Scientist: How does a small helical binder grip a surface where oily side chains lie among lysines and polar amides? It has to cover the greasy parts without stranding a charge. The target is an HTH family transcriptional regulator protein.

Target sequence: MSAKKSFRPKILQTIRQANDNGDAAAAFYEDRRKWAEYLVAMPGLSDRAFRVGYWLSRRMNGDDKCCWYSVPGIAERMGKSERSIRYGIAELRERNVLIVIEEKGKQNCYFLHAPFM

Starting minibinder: NEIQELLFDLAEDFGQEPGEFGAEIAKIKAGSKYSASDLLIILIFYIQKTKNKNVLKRFVKKAKKKLKNPKLSKAERNIIELLIEIAEDKIEQ

Predicted starting complex, target first:
């Protein structure tokens, strides 16, 4: 199996370079708070999706604005099945509140999204 | 901010195609104070969301043309290269 070069180092590099030009990392933590409230108020969002999204959001910081986890890794840490995690992530993606960069054989990269972000 | 200006240019190039993404990008330009990292994340989002490979191919072509500018900073070059790599990976899916 041929391993493809990962986006992870370049995503990290470019996010930090963009932040180095005056971006306020502190604004991320306020946006994360607003993001959680946005999901709380979202009609029809399942509890499963909310729990997965909230879990992921708490693993992000203002320097990277993202986190990396495999679905099996999330499932293990949350004590839930992989299928449940996949369904929760799919729901968040469909509602445009989670950006997922998938690389075959690699951990997924997750970003938050909302109309005010 | 030079990185913000680059990212707006790239977003405008992406949004020149007819469709929902063009209108969304216009709203972003008109109505908000986005940080450079926020704009980068938004561009990654739209590249990942778009299903029209021709839009991605045109974006890649325009982005590669921008790489020919010798005045690009290292950060600007790295950003353009990342977006090209992500878009090309999406095209191949």
């Amino acid at each position: 199996m041929s391993a493809k070069k990962s986006f992870r180092p370049k995503i990290l590099q470019t996010i930090r370079q963009a932040n180095d030009n005056g971006d306020a990392a502190a604004a991320f933590y306020e946006d994360r708070r607003k993001w959680a409230e946005y999901l709380v108020a979202m009609p029809g969002l399942s509890d499963r999706a909310f729990r997965v999204g909230y879990w992921l959001s708490r693993r992000m910081n203002g320097d990277d604005k993202c986190c990396w986890y495999s679905v099996p890794g999330i499932a293990e840490r949350m004590g839930k099945s992989e299928r449940s995690i996949r369904y929760g992530i799919a729901e968040l993606r469909e509602r445009n509140v989670l950006i997922v960069i998938e690389e075959k054989g690699k951990q997924n990269c997750y970003f938050l999204h909302a109309p005010f972000m | 901010n030079e990185i913000q200006e680059l990212l707006f240019d790239l977003a405008e190039d992406f949004g020149q195609e007819p469709g929902e993404f063009g209108a969304e990008i216009a709203k972003i330009k008109a109505g908000s104070k986005y940080s450079a990292s926020d704009l980068l994340i938004i561009l990654i989002f739209y590249i990942q969301k778009t299903k029209n490979k021709n839009v991605l191919k045109r974006f890649v072509k325009k982005a590669k043309k921008k790489l020919k500018n010798p005045k690009l900073s290292k950060a600007e070059r790295n950003i353009i290269e990342l977006l090209i790599e992500i878009a090309e990976d999406k095209i191949e899916q």

Colleague: Every structure and binding outcome we discuss is a computer prediction, not a measurement. Each round alters the binder and is compared with the current lead, the best design so far.

Scientist: Take p.Ile3Tyr, in helix 1, where isoleucine rests against target Ala18.

Colleague: The modelled interface improves, and Tyr3 is carried forward. It still touches Ala18, perhaps covering it more broadly, while binder Lys27 gains a hydrogen bond to the backbone of target Pro115.

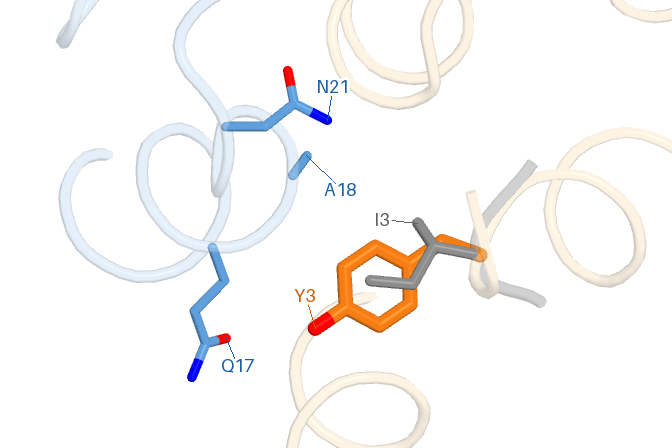
The p.Ile3Tyr swap near target Gln17, Ala18 and Asn21, with the old side chain gray, the new orange and target residues blue. Only one of the repeated predictions is pictured each time, with dashes for its possible hydrogen bonds; only those that persist from model to model count as bonds in the text.

Scientist: What about p.Asn78His in helix 5? The asparagine grazes target Lys10, Gln13, Thr14 and Gln17.

Colleague: The predicted effect is strongly negative. Histidine hydrogen-bonds to Gln13, but binder Asp89 loses its salt bridge to target Lys4. The larger ring may nudge the helix.

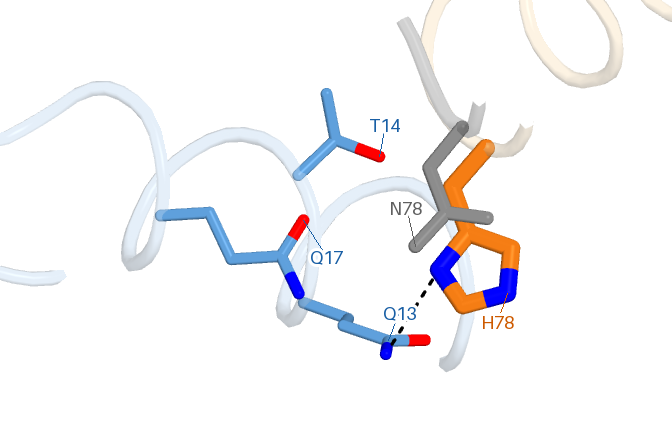
The p.Asn78His swap beside target Gln13, Thr14 and Gln17.

Scientist: In helix 3, Phe45 lies against target Asn96, Ile99 and His113. How does p.Phe45His fare?

Colleague: The modelled interface deteriorates sharply. Histidine keeps Ile99 and hydrogen-bonds to Asn96, but leaves His113, and the binder shifts. A polar ring probably covers this patch less well.

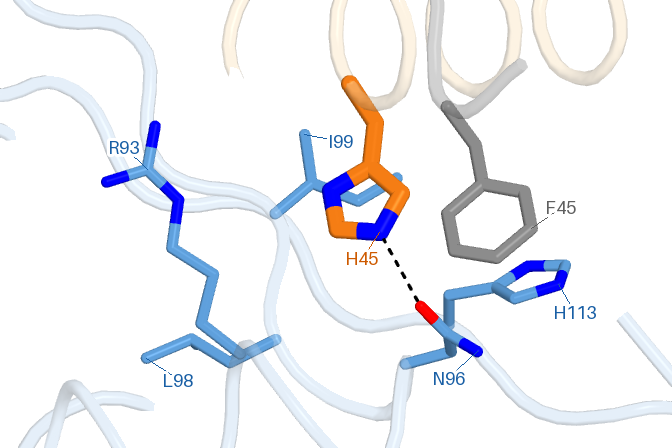
The p.Phe45His swap near target Asn96, Ile99 and His113.

Scientist: Suppose we pair p.Leu82Met with p.Glu85Gln in helix 5. Leu82 contacts target Lys10, Ile11 and Thr14; Glu85 touches Phe7 and forms a salt bridge with Lys10.

Colleague: There is a large negative predicted effect. The binder docks differently, with Met82 on target Ile99 and Gln85 brushing His113. Neither swap can be blamed individually.

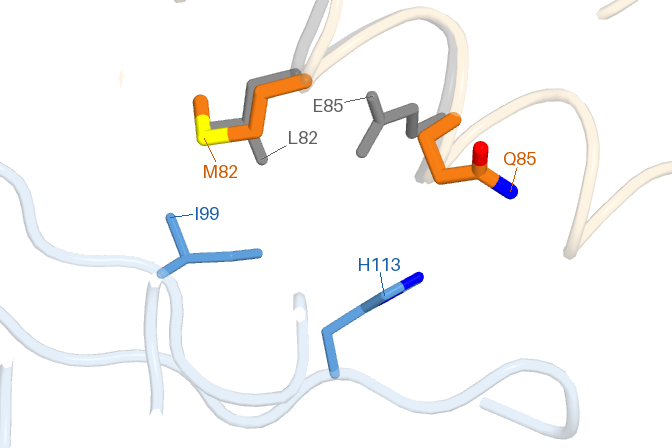
The p.Leu82Met and p.Glu85Gln swaps by target Ile99 and His113, with the old binder overlaid on the new pose.

Scientist: And p.Glu24Met with p.Lys27Glu, in helix 2? Glu24 skims target His113, while Lys27 leans on Pro115 and hydrogen-bonds to the backbone of Ala114, Pro115 and Met117.

Colleague: Here the modelled interface deteriorates badly. Met24 finds no lasting partner, and Glu27 hardly reaches Pro115. Glutamate cannot donate hydrogen bonds to backbone carbonyls as lysine does, a plausible cause, though the swaps come together.

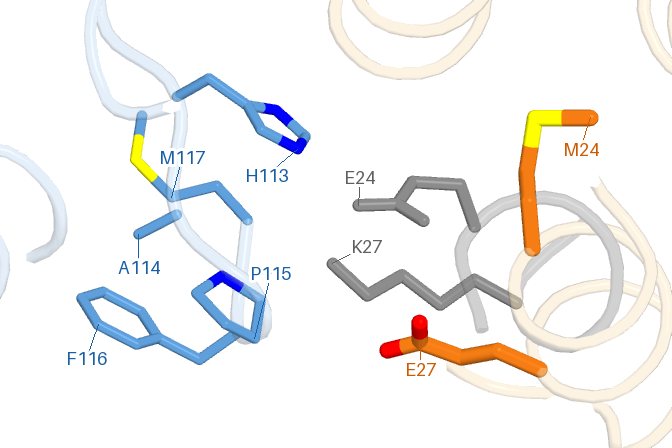
The p.Lys27Glu and p.Glu24Met swaps near the target stretch from His113 to Met117.

Scientist: What does p.Glu85Tyr do? It replaces the glutamate that meets target Phe7 and Lys10.

Colleague: Its predicted effect is heavily negative. No reliable binding arrangement emerges, so contacts cannot tell us why.

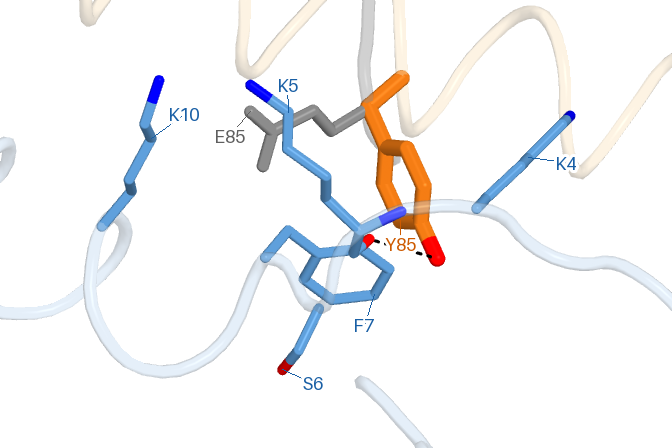
The p.Glu85Tyr swap near target Lys4, Phe7 and Lys10.

Scientist: How about p.Phe45Lys, at the ring covering target Asn96, Ile99 and His113?

Colleague: The modelled interface deteriorates. Like histidine, lysine hydrogen-bonds to Asn96 and touches Ile99, but loses His113 as the binder shifts. A new hydrogen bond apparently cannot replace a broad nonpolar face.

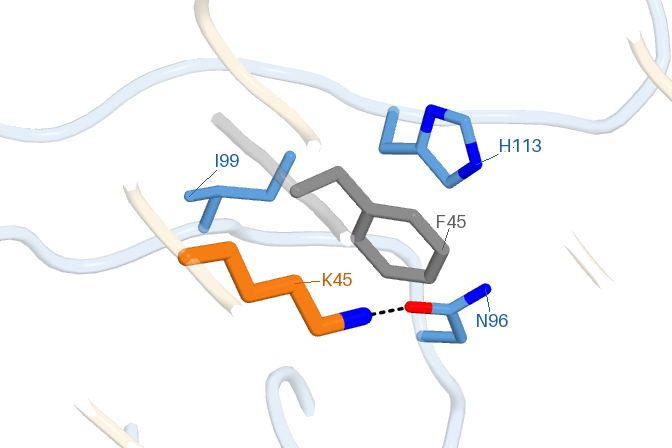
The p.Phe45Lys swap beside target Asn96, Ile99 and His113.

Scientist: Consider p.Ile86Leu in helix 5. Isoleucine only just reaches target Phe7 and Ile101.

Colleague: The predicted effect is positive, so Leu86 joins the current lead. It nestles against both residues, and binder Gln48 also meets Ile101, although Lys27 loses its bond to target Pro115. Branching farther from the backbone probably puts leucine's methyl groups within reach.

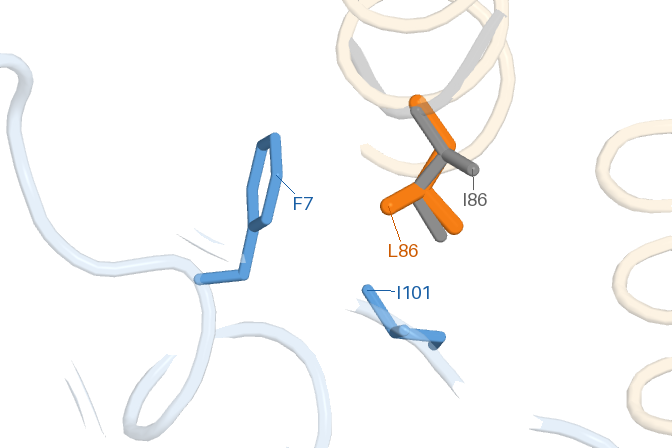
The p.Ile86Leu swap with target Phe7 and Ile101.

Scientist: With leucine against target Phe7 and Ile101, what follows from p.Leu86Met?

Colleague: A negative predicted effect. Methionine touches the same residues, so the contacts leave this unexplained, though its flexible chain may cost more to hold still.

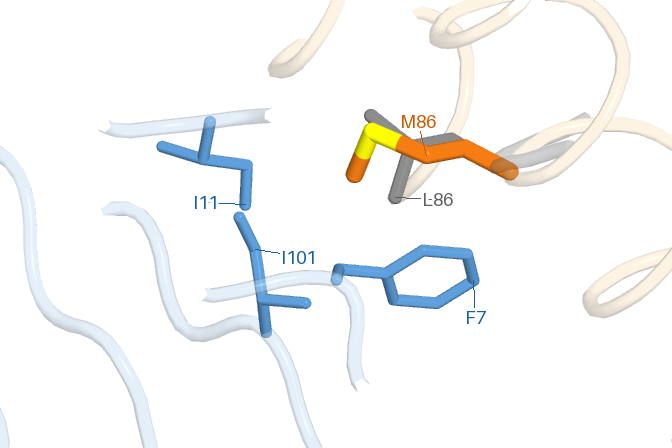
The p.Leu86Met swap near target Phe7, Ile11 and Ile101.

Scientist: Then p.Glu20Asp, in helix 2, where glutamate has no consistent contact with the target?

Colleague: The modelled interface is essentially unchanged, and Glu20 stays. Aspartate keeps the charge and likewise finds no partner.

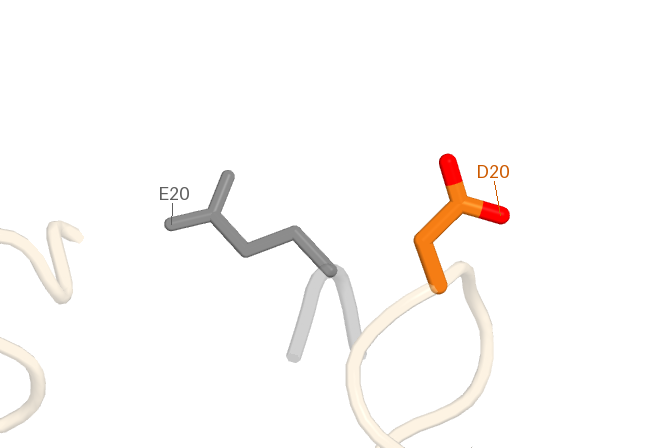
The p.Glu20Asp swap, with the old binder overlaid on the new pose and no target residue close enough to show.

Scientist: Leu82 sits against target Lys10, Ile11 and Thr14. What happens with p.Leu82Phe?

Colleague: The modelled interface deteriorates severely. The ring keeps those neighbours, but salt bridges from binder Glu81 to target Lys10 and binder Asp89 to target Lys4 vanish, as does binder Tyr34's contact with target Met117. Extra bulk may displace the helix.

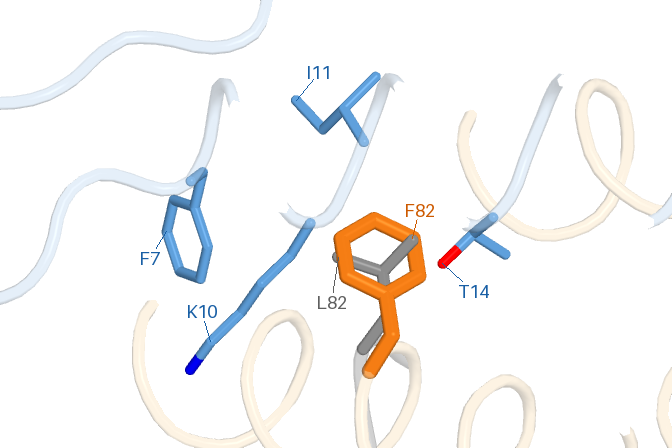
The p.Leu82Phe swap among target Phe7, Lys10, Ile11 and Thr14.

Scientist: In helix 1, binder Phe14 makes no sustained target contact. What of p.Phe14Met?

Colleague: The predicted effect is neutral, so the current lead stands. Methionine also stays clear of the target, though binder Ser37 gains a backbone hydrogen bond with target Ala18.

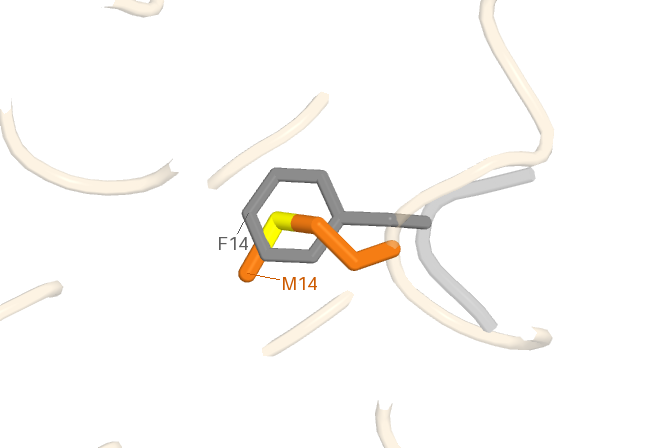
The p.Phe14Met swap, with no target residue close enough to show.

Scientist: Try p.Phe45Gln with p.Glu85Tyr. Phe45 covers target Asn96, Ile99 and His113, and Glu85 pairs with Lys10.

Colleague: That gives a strongly negative predicted effect. Gln45 retains Ile99 and His113, while Tyr85 touches target Phe7 and hydrogen-bonds to the Lys5 backbone. Binder Lys49 loses its backbone bond to target Arg93. Tyr85 already fares poorly alone, so glutamine's share is unclear.

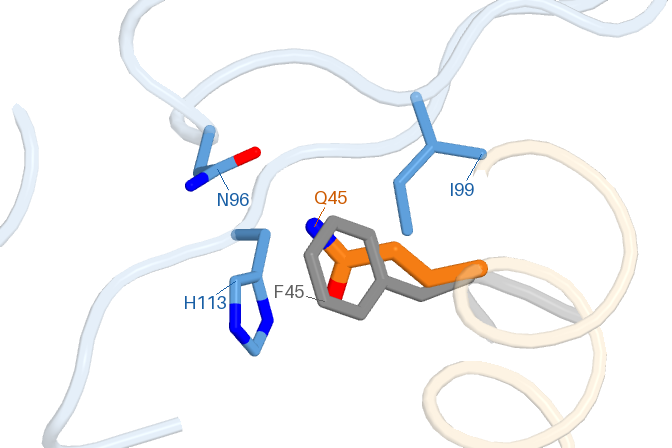
The p.Phe45Gln swap by target Asn96, Ile99 and His113.

Scientist: And p.Phe14Met together with p.Glu20Asp? Neither original residue holds on to the target.

Colleague: The modelled interface improves, and both enter the current lead, despite being neutral separately. Neither new residue makes a lasting target contact. Binder Lys27 gains backbone bonds to target Pro115 and Met117, and binder Gln48 reaches Ile99, while Glu85 loses its salt bridge to Lys10. The pair may act indirectly, by adjusting how the binder's helices settle.

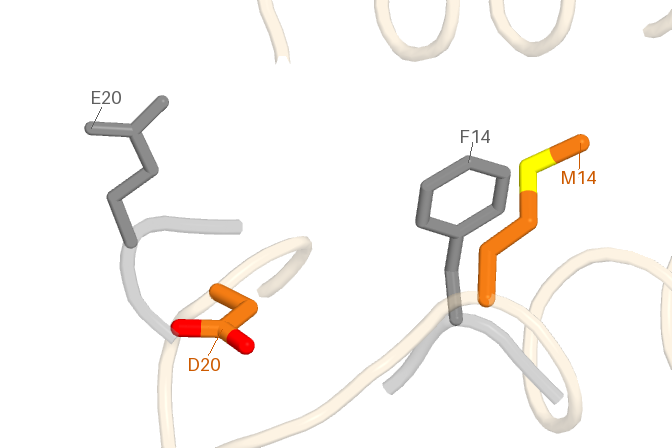
The p.Phe14Met and p.Glu20Asp swaps, with no target residue close enough to show.

Scientist: Ala36, in helix 3, touches target Ala18. How does p.Ala36Leu turn out?

Colleague: Its predicted effect is negative. Leucine still meets Ala18, but binder Tyr3 no longer does, and Lys27 loses its bonds to target Pro115 and Met117. That suggests crowding.

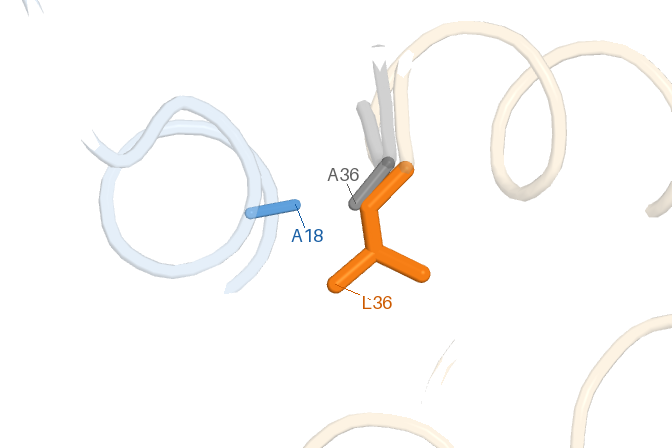
The p.Ala36Leu swap beside target Ala18.

Scientist: Next door, Ser37 contacts target Ala18 and Asn19 and hydrogen-bonds to Lys65. What about p.Ser37Asp?

Colleague: The modelled interface deteriorates drastically, leaving no dependable pose to inspect. Although a lysine is nearby, aspartate may be too large or too costly to strip of water, especially beside binder Asp38.

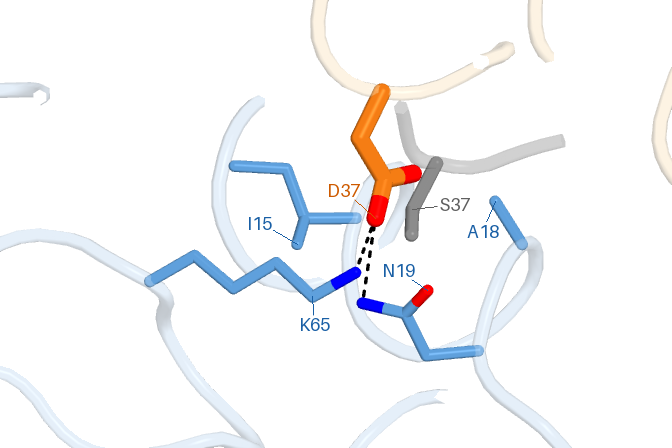
The p.Ser37Asp swap near target Ile15, Ala18, Asn19 and Lys65.

Scientist: What comes of p.Glu24Leu with p.Gln48Ile? Glu24 brushes target His113, and Gln48, in helix 3, spans target Ile99 and Ile101.

Colleague: The predicted effect is negative, even though binder Glu85 regains its salt bridge to target Lys10. Leu24 has no steady partner, and Ile48 touches only Ile101. Shorter reach might matter, but the swaps' effects cannot be separated.

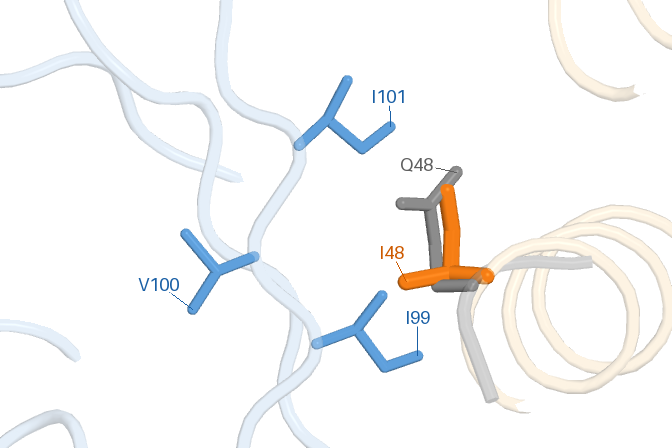
The p.Gln48Ile swap beside target Ile99, Val100 and Ile101.

Scientist: Which design comes out best overall?

Colleague: The one carrying p.Ile3Tyr, p.Phe14Met, p.Glu20Asp and p.Ile86Leu. Its interface is confidently modelled and greatly improved over the start.

Final sequence: NEYQELLFDLAEDMGQEPGDFGAEIAKIKAGSKYSASDLLIILIFYIQKTKNKNVLKRFVKKAKKKLKNPKLSKAERNIIELLIELAEDKIEQ

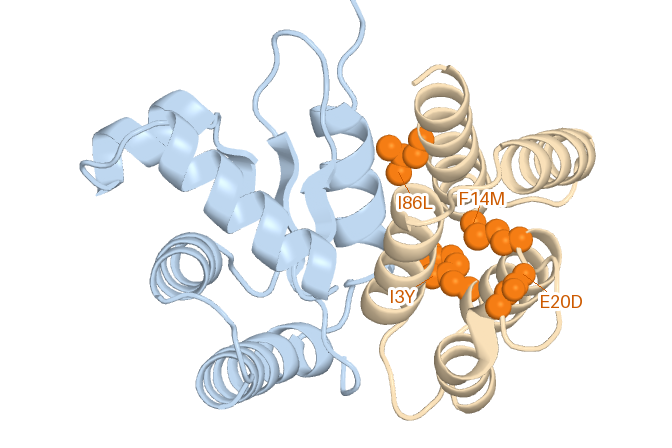
The final complex, with the target pale blue, the binder pale orange and the changed side chains as orange spheres.

Scientist: So what does this target want from a binder?

Colleague: The predictions favor a well-fitted nonpolar core on binder helices 3 and 5: Phe45 over target Ile99 and His113, Leu82 against Ile11 and Thr14, and Leu86 against Phe7 and Ile101. Binder Leu40, Ile41, Ile44 and Ile79 add to it but are never varied. Near target Ala18, they favor Tyr3 with small side chains at 36 and 37.

Around that core, the modelled polar links run from binder Ser37 and Asp38 to target Lys65, Lys49 to Arg93 and Asn96, Asn78 to Gln17, Glu81 to Lys10, and Lys27 to the target's terminal backbone. Met14 and Asp20 help only together. The predictions argue against polar replacements at 45, extra bulk at 36, 78 or 82, methionine at 86, aspartate at 37 and tyrosine at 85.